Client: What surface does this antibody Fv cover on its target, a bacterial transcobalamin-like C-terminal domain-containing protein?

The target is: MDLVTVQITGGPSTSVAWTQGMNVQQAMELAYVAINNSQQFTYALQYYGSYGYLVMMINETYDSFFSSSAPYWYWELLVNGQPSSLGIDSEILNPGDEVTFQFSQYSANLHSKSSLQVKFDNQLKRD

The starting Fv is: VH: EVQLQQSGAELVRAGSSVKMSCKASGYTFTSSRFNWVKQRPGQGLEWIGYIVPKKDLTKYNEKFKGKTTLTVDKSSSTAYMQLRSLTSEDSAVYFCARNGPGIPPPRLAYWGQGTTLTVSS VL: DISMTQGTSSLSARLGDRVTISCRASQDIGKFLNWYQQKPDGTVSLLIYYTDLLNSGVPSRFSGSGSGTDYSLTISTLEQEDIATYFCQQGFELPVTFGGGTKLEIK

Structure prediction before any mutation:
Amino acid sequence: MDLVTVQITGGPSTSVAWTQGMNVQQAMELAYVAINNSQQFTYALQYYGSYGYLVMMINETYDSFFSSSAPYWYWELLVNGQPSSLGIDSEILNPGDEVTFQFSQYSANLHSKSSLQVKFDNQLKRD
Amino acid sequence: EVQLQQSGAELVRAGSSVKMSCKASGYTFTSSRFNWVKQRPGQGLEWIGYIVPKKDLTKYNEKFKGKTTLTVDKSSSTAYMQLRSLTSEDSAVYFCARNGPGIPPPRLAYWGQGTTLTVSS
Amino acid sequence: DISMTQGTSSLSARLGDRVTISCRASQDIGKFLNWYQQKPDGTVSLLIYYTDLLNSGVPSRFSGSGSGTDYSLTISTLEQEDIATYFCQQGFELPVTFGGGTKLEIK
Repeated sequence: MDLVTVQITGGPSTSVAWTQGMNVQQAMELAYVAINNSQQFTYALQYYGSYGYLVMMINETYDSFFSSSAPYWYWELLVNGQPSSLGIDSEILNPGDEVTFQFSQYSANLHSKSSLQVKFDNQLKRD
Repeated sequence: EVQLQQSGAELVRAGSSVKMSCKASGYTFTSSRFNWVKQRPGQGLEWIGYIVPKKDLTKYNEKFKGKTTLTVDKSSSTAYMQLRSLTSEDSAVYFCARNGPGIPPPRLAYWGQGTTLTVSS
Repeated sequence: DISMTQGTSSLSARLGDRVTISCRASQDIGKFLNWYQQKPDGTVSLLIYYTDLLNSGVPSRFSGSGSGTDYSLTISTLEQEDIATYFCQQGFELPVTFGGGTKLEIK
């Protein structure tokens, strides 16, 4: 069975069945269903018309694009470790692809990128 | 380092076609969009369209639909733009430019040196 | 389409002056506004992206600001190498559109 992996840096990782023509958004939806625990994985999207959908929040960590000033932080899409400039509804996946969302500092230059480790701890939130 | 090297200047007759190239080096060819931008002498910049090498997906500015065809050759890391039915209005410098990382929206982080096209009657 | 208006097509200033170049979008573009510099030899490069982020290697005398429909590029202390034409560009939606450009000259 062909699989793709959806992983959040510092958070959950799961593999889901790949189908021909599958995009990142569809893989995220399958990962949400497979994890079946919104305390471990939940997300919000922002729609930008012809640019498609962007991830604005994973597990209550929101991007800061609408903050007053830099630095800006956001959920960076990586496919097999390579940054994507496509919306999650436009990035088409191949069998074995690894999709990673990483909470990163927004940058024009790949050499200038920084990342922040996001903590996932559903057990603490229940208390 | 990302670098974009464009093909040399072209002098062509009205009514003919021309195909120019943009060769990428450095960062991975398939991870971004190749954009094409027109600049007529002494004038501003006009976006023609882009191609996403990974899927041969194209988007065109409506003004250039029918005039232009964008293609890529992944094995040579080269993007191409063909202009057809040339007129004097097509005389311009044509730039290729690649998007930087991150979404949304595209910013043109890397630019080629431009290709000058002169269309003679 | 979103139209981008640079109200001044040509601007003259002295070395050391503070220079501000304006750009207006026909609708709210959510800070998705980039600035490009075109040197006299025709070379184009990204200067500022997302309103206020300096591209790598851009001198700190350059800054950007704005929100909604109104944006500006500022050069705090004009230098000889800053002679160029400056274009704004909205990255909010397709088609990508540029302002008409502001040619900056030293008087």

Consultant: The light chain and the tip of heavy CDR-H3 cover an aromatic patch: target Tyr48, Tyr51, Phe65, Tyr72 and Tyr106. The heavy chain also meets a target loop running from Pro83 to Ile92. Numbering is sequential along each chain. All structures and binding effects here are computed, and none is measured at the bench.

Client: Take light tyrosine 50 to leucine. The tyrosine lies against target Phe65, Tyr72 and Tyr106, and hydrogen-bonds to the Phe65 backbone.

Consultant: Computed binding goes down, and the mutant cannot be placed reliably on the target. Leucine lacks both ring and hydroxyl, so it probably fits this aromatic cluster poorly. The starting Fv remains the parent sequence.

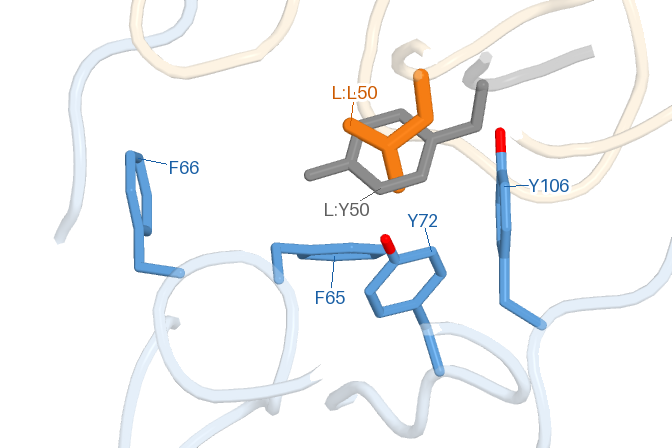
Light tyrosine 50 to leucine, with the old side chain gray, the new one orange, and target Phe65, Tyr72 and Tyr106 blue. Each close-up shows one of several predicted models, with close polar atoms joined by dashes; the text follows the consensus of the predictions, so the two can differ.

Client: Suppose that substitution comes with light glycine 91 to serine, where the glycine grazes target Tyr51.

Consultant: Again a predicted loss, with an uncertain pose. Serine apparently cannot compensate for the missing tyrosine, and neither substitution is kept.

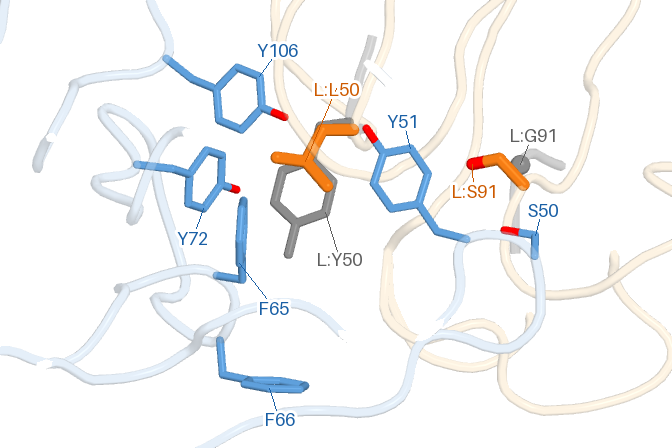
Light tyrosine 50 to leucine and glycine 91 to serine, with target Tyr51, Phe65, Tyr72 and Tyr106.

Client: What about heavy proline 104 to lysine? The proline rests on target Tyr48 and Leu54.

Consultant: The predicted effect is neutral, so proline stays. Lysine keeps both contacts, reaches target Phe65 and hydrogen-bonds to Tyr48 and Tyr106. However, light Lys31, Phe32 and Asp52 lose interactions, which may cancel the benefit.

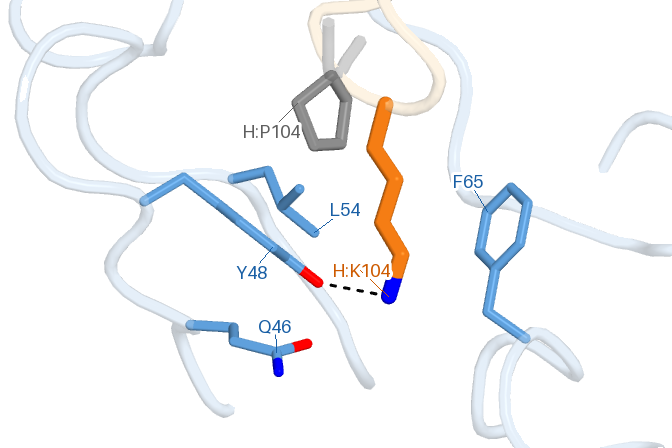
Heavy proline 104 to lysine, with target Tyr48, Leu54 and Phe65.

Client: And light asparagine 55 to leucine, serine 56 to leucine and glutamate 93 to phenylalanine? The first has no stable partner, while the others brush target Asn109 and Tyr51, respectively.

Consultant: Computed binding holds about level, and the parent sequence stands. The leucines meet target Ala108 and Asn109, while the phenylalanine finds no lasting contact. These peripheral additions probably bury too little surface to matter.

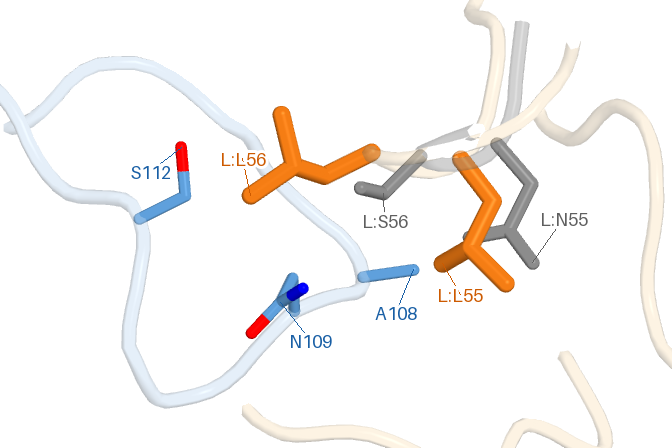
Light asparagine 55 to leucine and serine 56 to leucine, with target Ala108 and Asn109.

Client: How does light phenylalanine 32 to tyrosine fare? That ring sits against target Tyr48.

Consultant: It brings a large predicted loss and is dropped. The added hydroxyl might be crowded or buried without a partner, but with no dependable pose, contacts cannot settle the cause.

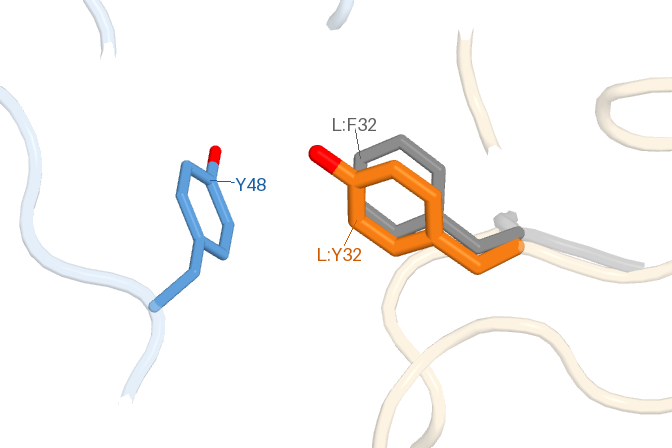
Light phenylalanine 32 to tyrosine, laid onto the parent sequence's pose beside target Tyr48.

Client: Consider heavy phenylalanine 29 to tyrosine, arginine 33 to lysine and proline 105 to phenylalanine. Phe29 has no regular target contact, Arg33 touches target Leu86 and bonds to the Ser85 backbone, and Pro105 meets target Tyr51.

Consultant: The predicted gain is large, and this mutant becomes the parent sequence. Heavy Phe105 nestles among target Tyr48, Tyr51 and Leu54, and heavy Tyr29 reaches target Pro83, while Lys33 only skims the surface. A bigger ring filling the aromatic patch is a plausible reason, though no substitution is isolated.

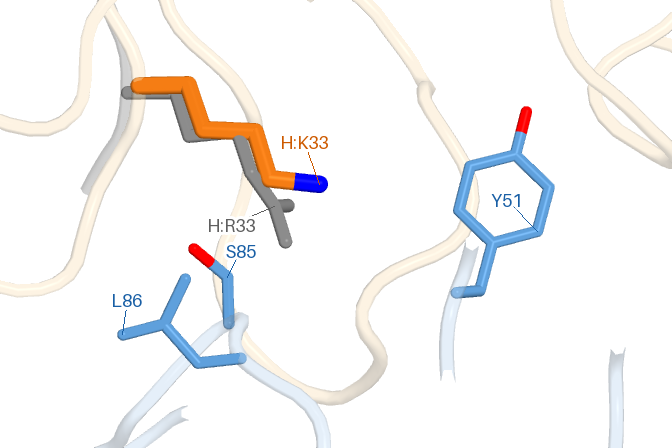
Heavy arginine 33 to lysine, with target Tyr51, Ser85 and Leu86.

Client: What of heavy arginine 107 to leucine? The arginine leans on target Tyr106 and hydrogen-bonds to it.

Consultant: Computed binding goes up, and leucine is carried forward. It contacts target Ala108, while heavy Tyr29 picks up target Gln82 and heavy Pro101 picks up target Leu110. A compact, nonpolar side chain may let the neighbouring loops settle better.

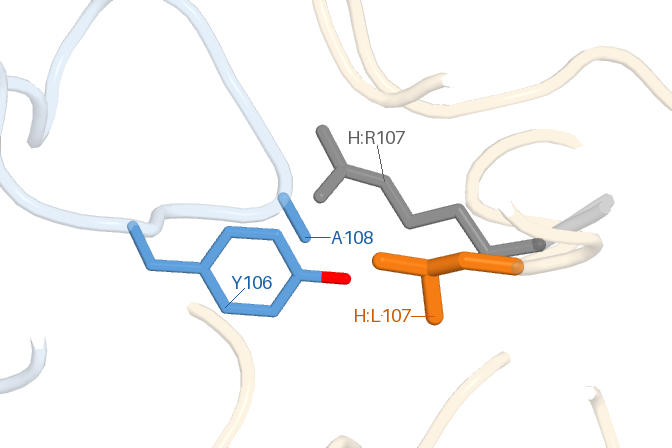
Heavy arginine 107 to leucine, with target Tyr106 and Ala108.

Client: Now heavy proline 106 to isoleucine with light phenylalanine 92 to tyrosine. The proline presses on target Tyr51, which the phenylalanine scarcely reaches.

Consultant: The predicted effect is positive, so both join the parent sequence. Heavy Ile106 keeps the contact and adds a backbone hydrogen bond to target Tyr51, while light Tyr92 remains marginal. Replacing proline frees a backbone NH, which could explain the gain, but the two contributions cannot be separated.

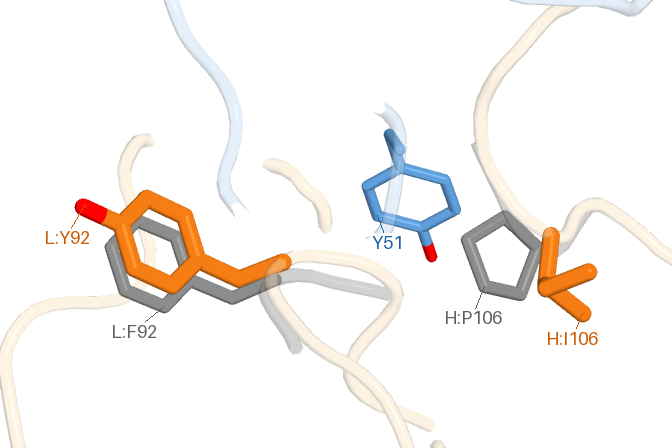
Heavy proline 106 to isoleucine and light phenylalanine 92 to tyrosine, with target Tyr51.

Client: And heavy alanine 109 to leucine, where the alanine just brushes target Ala108?

Consultant: Predicted binding is essentially unchanged, so alanine stays. The new leucine engages target Ala108 as heavy Leu107 lets go of it, which looks like an even trade.

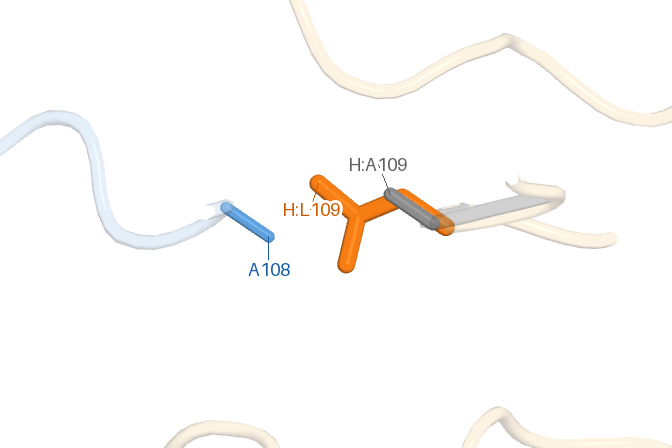
Heavy alanine 109 to leucine, with target Ala108.

Client: What happens with heavy leucine 107 to lysine, given that leucine's contact with target Ala108?

Consultant: Computed binding falls sharply, and leucine is retained. Lysine finds no steady partner, the pose shifts, and heavy Tyr29 and Ser31 lose contacts. Since arginine also trails leucine, this site seems to prefer an uncharged side chain. Arginine's hold on target Tyr106 may have partly compensated.

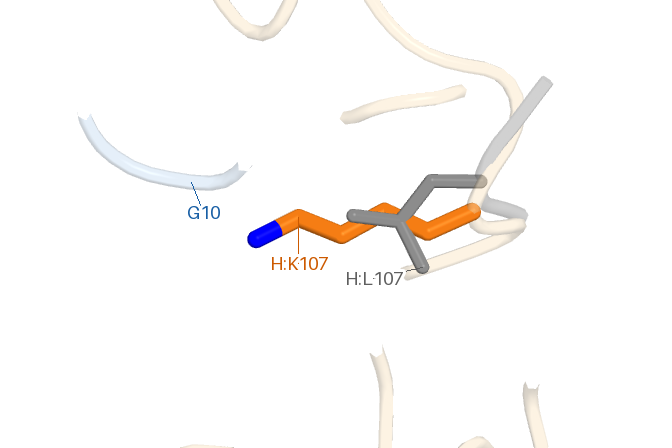
Heavy leucine 107 to lysine, with the old binder laid onto the new pose near target Gly10.

Client: Take heavy serine 31 to threonine with isoleucine 106 to tryptophan. The serine touches target Ser84 and Leu86 and hydrogen-bonds to Ser85 and Glu91, while the isoleucine holds target Tyr51.

Consultant: The predicted effect is strongly negative, and both are discarded. The Fv moves, leaving the threonine loosely near target Tyr62 and the tryptophan near target Gln39 and Gln40. Extra bulk at either position could be spoiling a close fit.

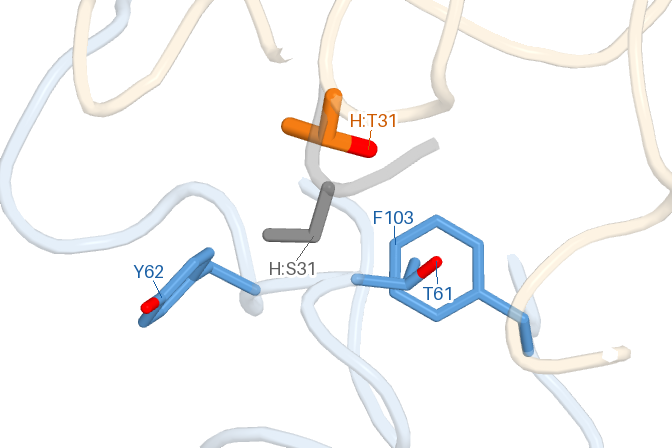
Heavy serine 31 to threonine, with the old binder laid onto the new pose near target Thr61, Tyr62 and Phe103.

Client: How about heavy glycine 102 to tyrosine? The glycine's backbone hydrogen-bonds to target Tyr74 and Ser85.

Consultant: A large predicted loss, so glycine remains. Tyrosine makes new contacts, including target Tyr53, Leu54 and Leu86, but the original bonds disappear, and heavy Tyr29 and Lys33 lose interactions with target Pro83 and Ser85. Accommodating the ring probably distorts the loop.

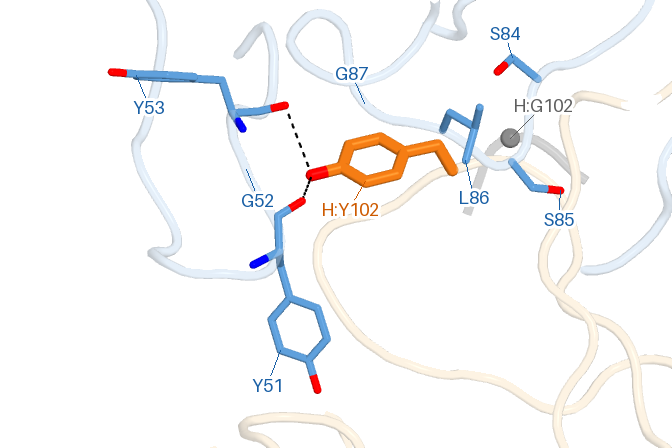
Heavy glycine 102 to tyrosine, with the old binder laid onto the new pose near target Tyr53, Ser85 and Leu86.

Client: And heavy glycine 102 to aspartate, starting from those same backbone bonds?

Consultant: Computed binding drops steeply here too, leaving the parent sequence intact. Aspartate forms a salt bridge with target Lys113 but sits near the like-charged Glu76, and heavy Gly100 and Pro101 lose backbone bonds. Two such different replacements suggest that the turn needs glycine's small size or flexibility.

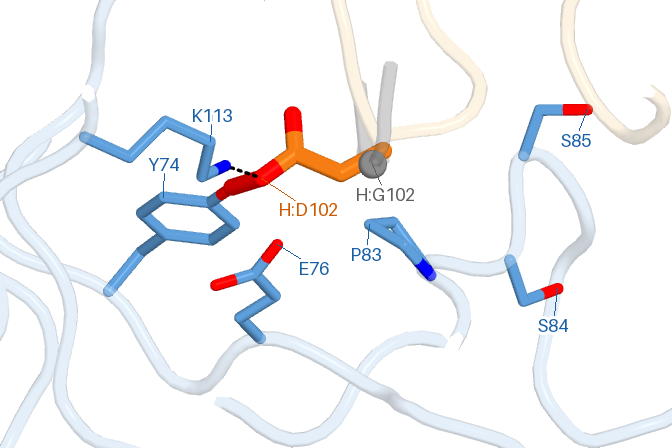
Heavy glycine 102 to aspartate, with target Tyr74, Glu76 and Lys113.

Client: Consider heavy isoleucine 103 to glutamine, proline 104 to isoleucine and phenylalanine 105 to proline. On the target, the first contacts Ser85 and Tyr106, the second Leu54, and the third Tyr48, Tyr51, Leu54 and Phe65.

Consultant: This mutant shows a predicted loss and is set aside. Glutamine adds hydrogen bonds to target Tyr106 and Ser107, and the new isoleucine spreads further, but heavy Pro105 retains only target Tyr51. Losing the ring may outweigh those additions, though all three changed together.

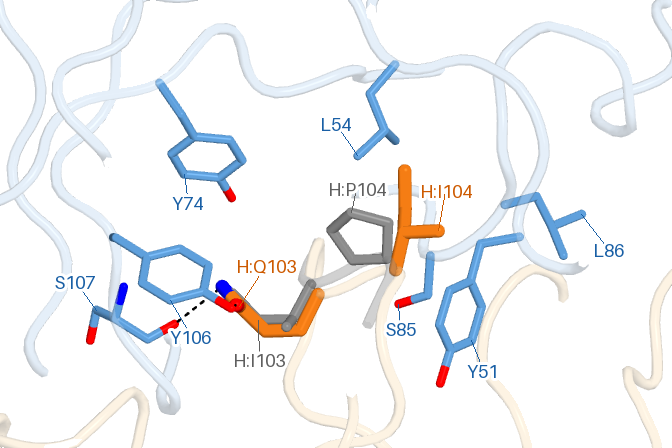
Heavy isoleucine 103 to glutamine and proline 104 to isoleucine, with target Leu54, Ser85, Tyr106 and Ser107.

Client: Which design comes out best?

Consultant: The one carrying heavy Tyr29, Lys33, Phe105, Ile106 and Leu107 with light Tyr92. Its predicted gain over the start is large, and its interface is modelled with confidence.

Its sequence is: VH: EVQLQQSGAELVRAGSSVKMSCKASGYTYTSSKFNWVKQRPGQGLEWIGYIVPKKDLTKYNEKFKGKTTLTVDKSSSTAYMQLRSLTSEDSAVYFCARNGPGIPFILLAYWGQGTTLTVSS VL: DISMTQGTSSLSARLGDRVTISCRASQDIGKFLNWYQQKPDGTVSLLIYYTDLLNSGVPSRFSGSGSGTDYSLTISTLEQEDIATYFCQQGYELPVTFGGGTKLEIK

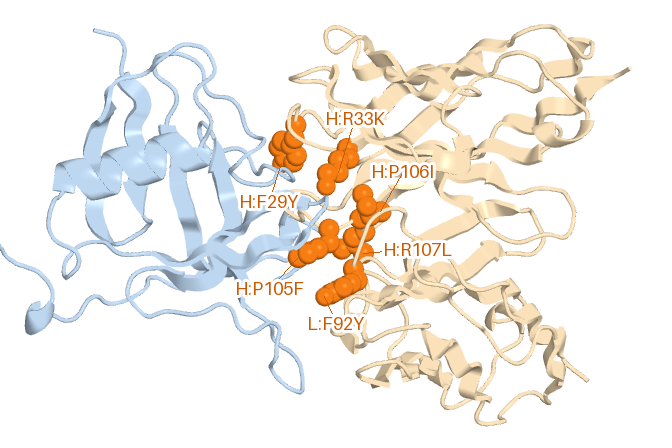
The final complex, with the target pale blue, the binder pale orange and side chains that differ from the start as orange spheres.

Client: So what does this target want from a binder?

Consultant: The predictions favor rings against its aromatic patch: tyrosine at light 50, phenylalanine at light 32 and, on evidence from combined substitutions, phenylalanine at heavy 105 beside isoleucine at 106. They also favor backbone hydrogen bonds to target Ser85 from heavy Ser31 and heavy residues 100, 102 and 103, with glycine at 102. At heavy 107 they prefer nonpolar leucine facing target Ala108.

They disfavor positive charge at heavy 107, a bulky or acidic side chain at heavy 102, a hydroxyl on light Phe32, leucine at light 50, and enlarging heavy 31 and 106 together. Extra contacts alone do not ensure a predicted gain, especially when they displace those rings or backbone bonds.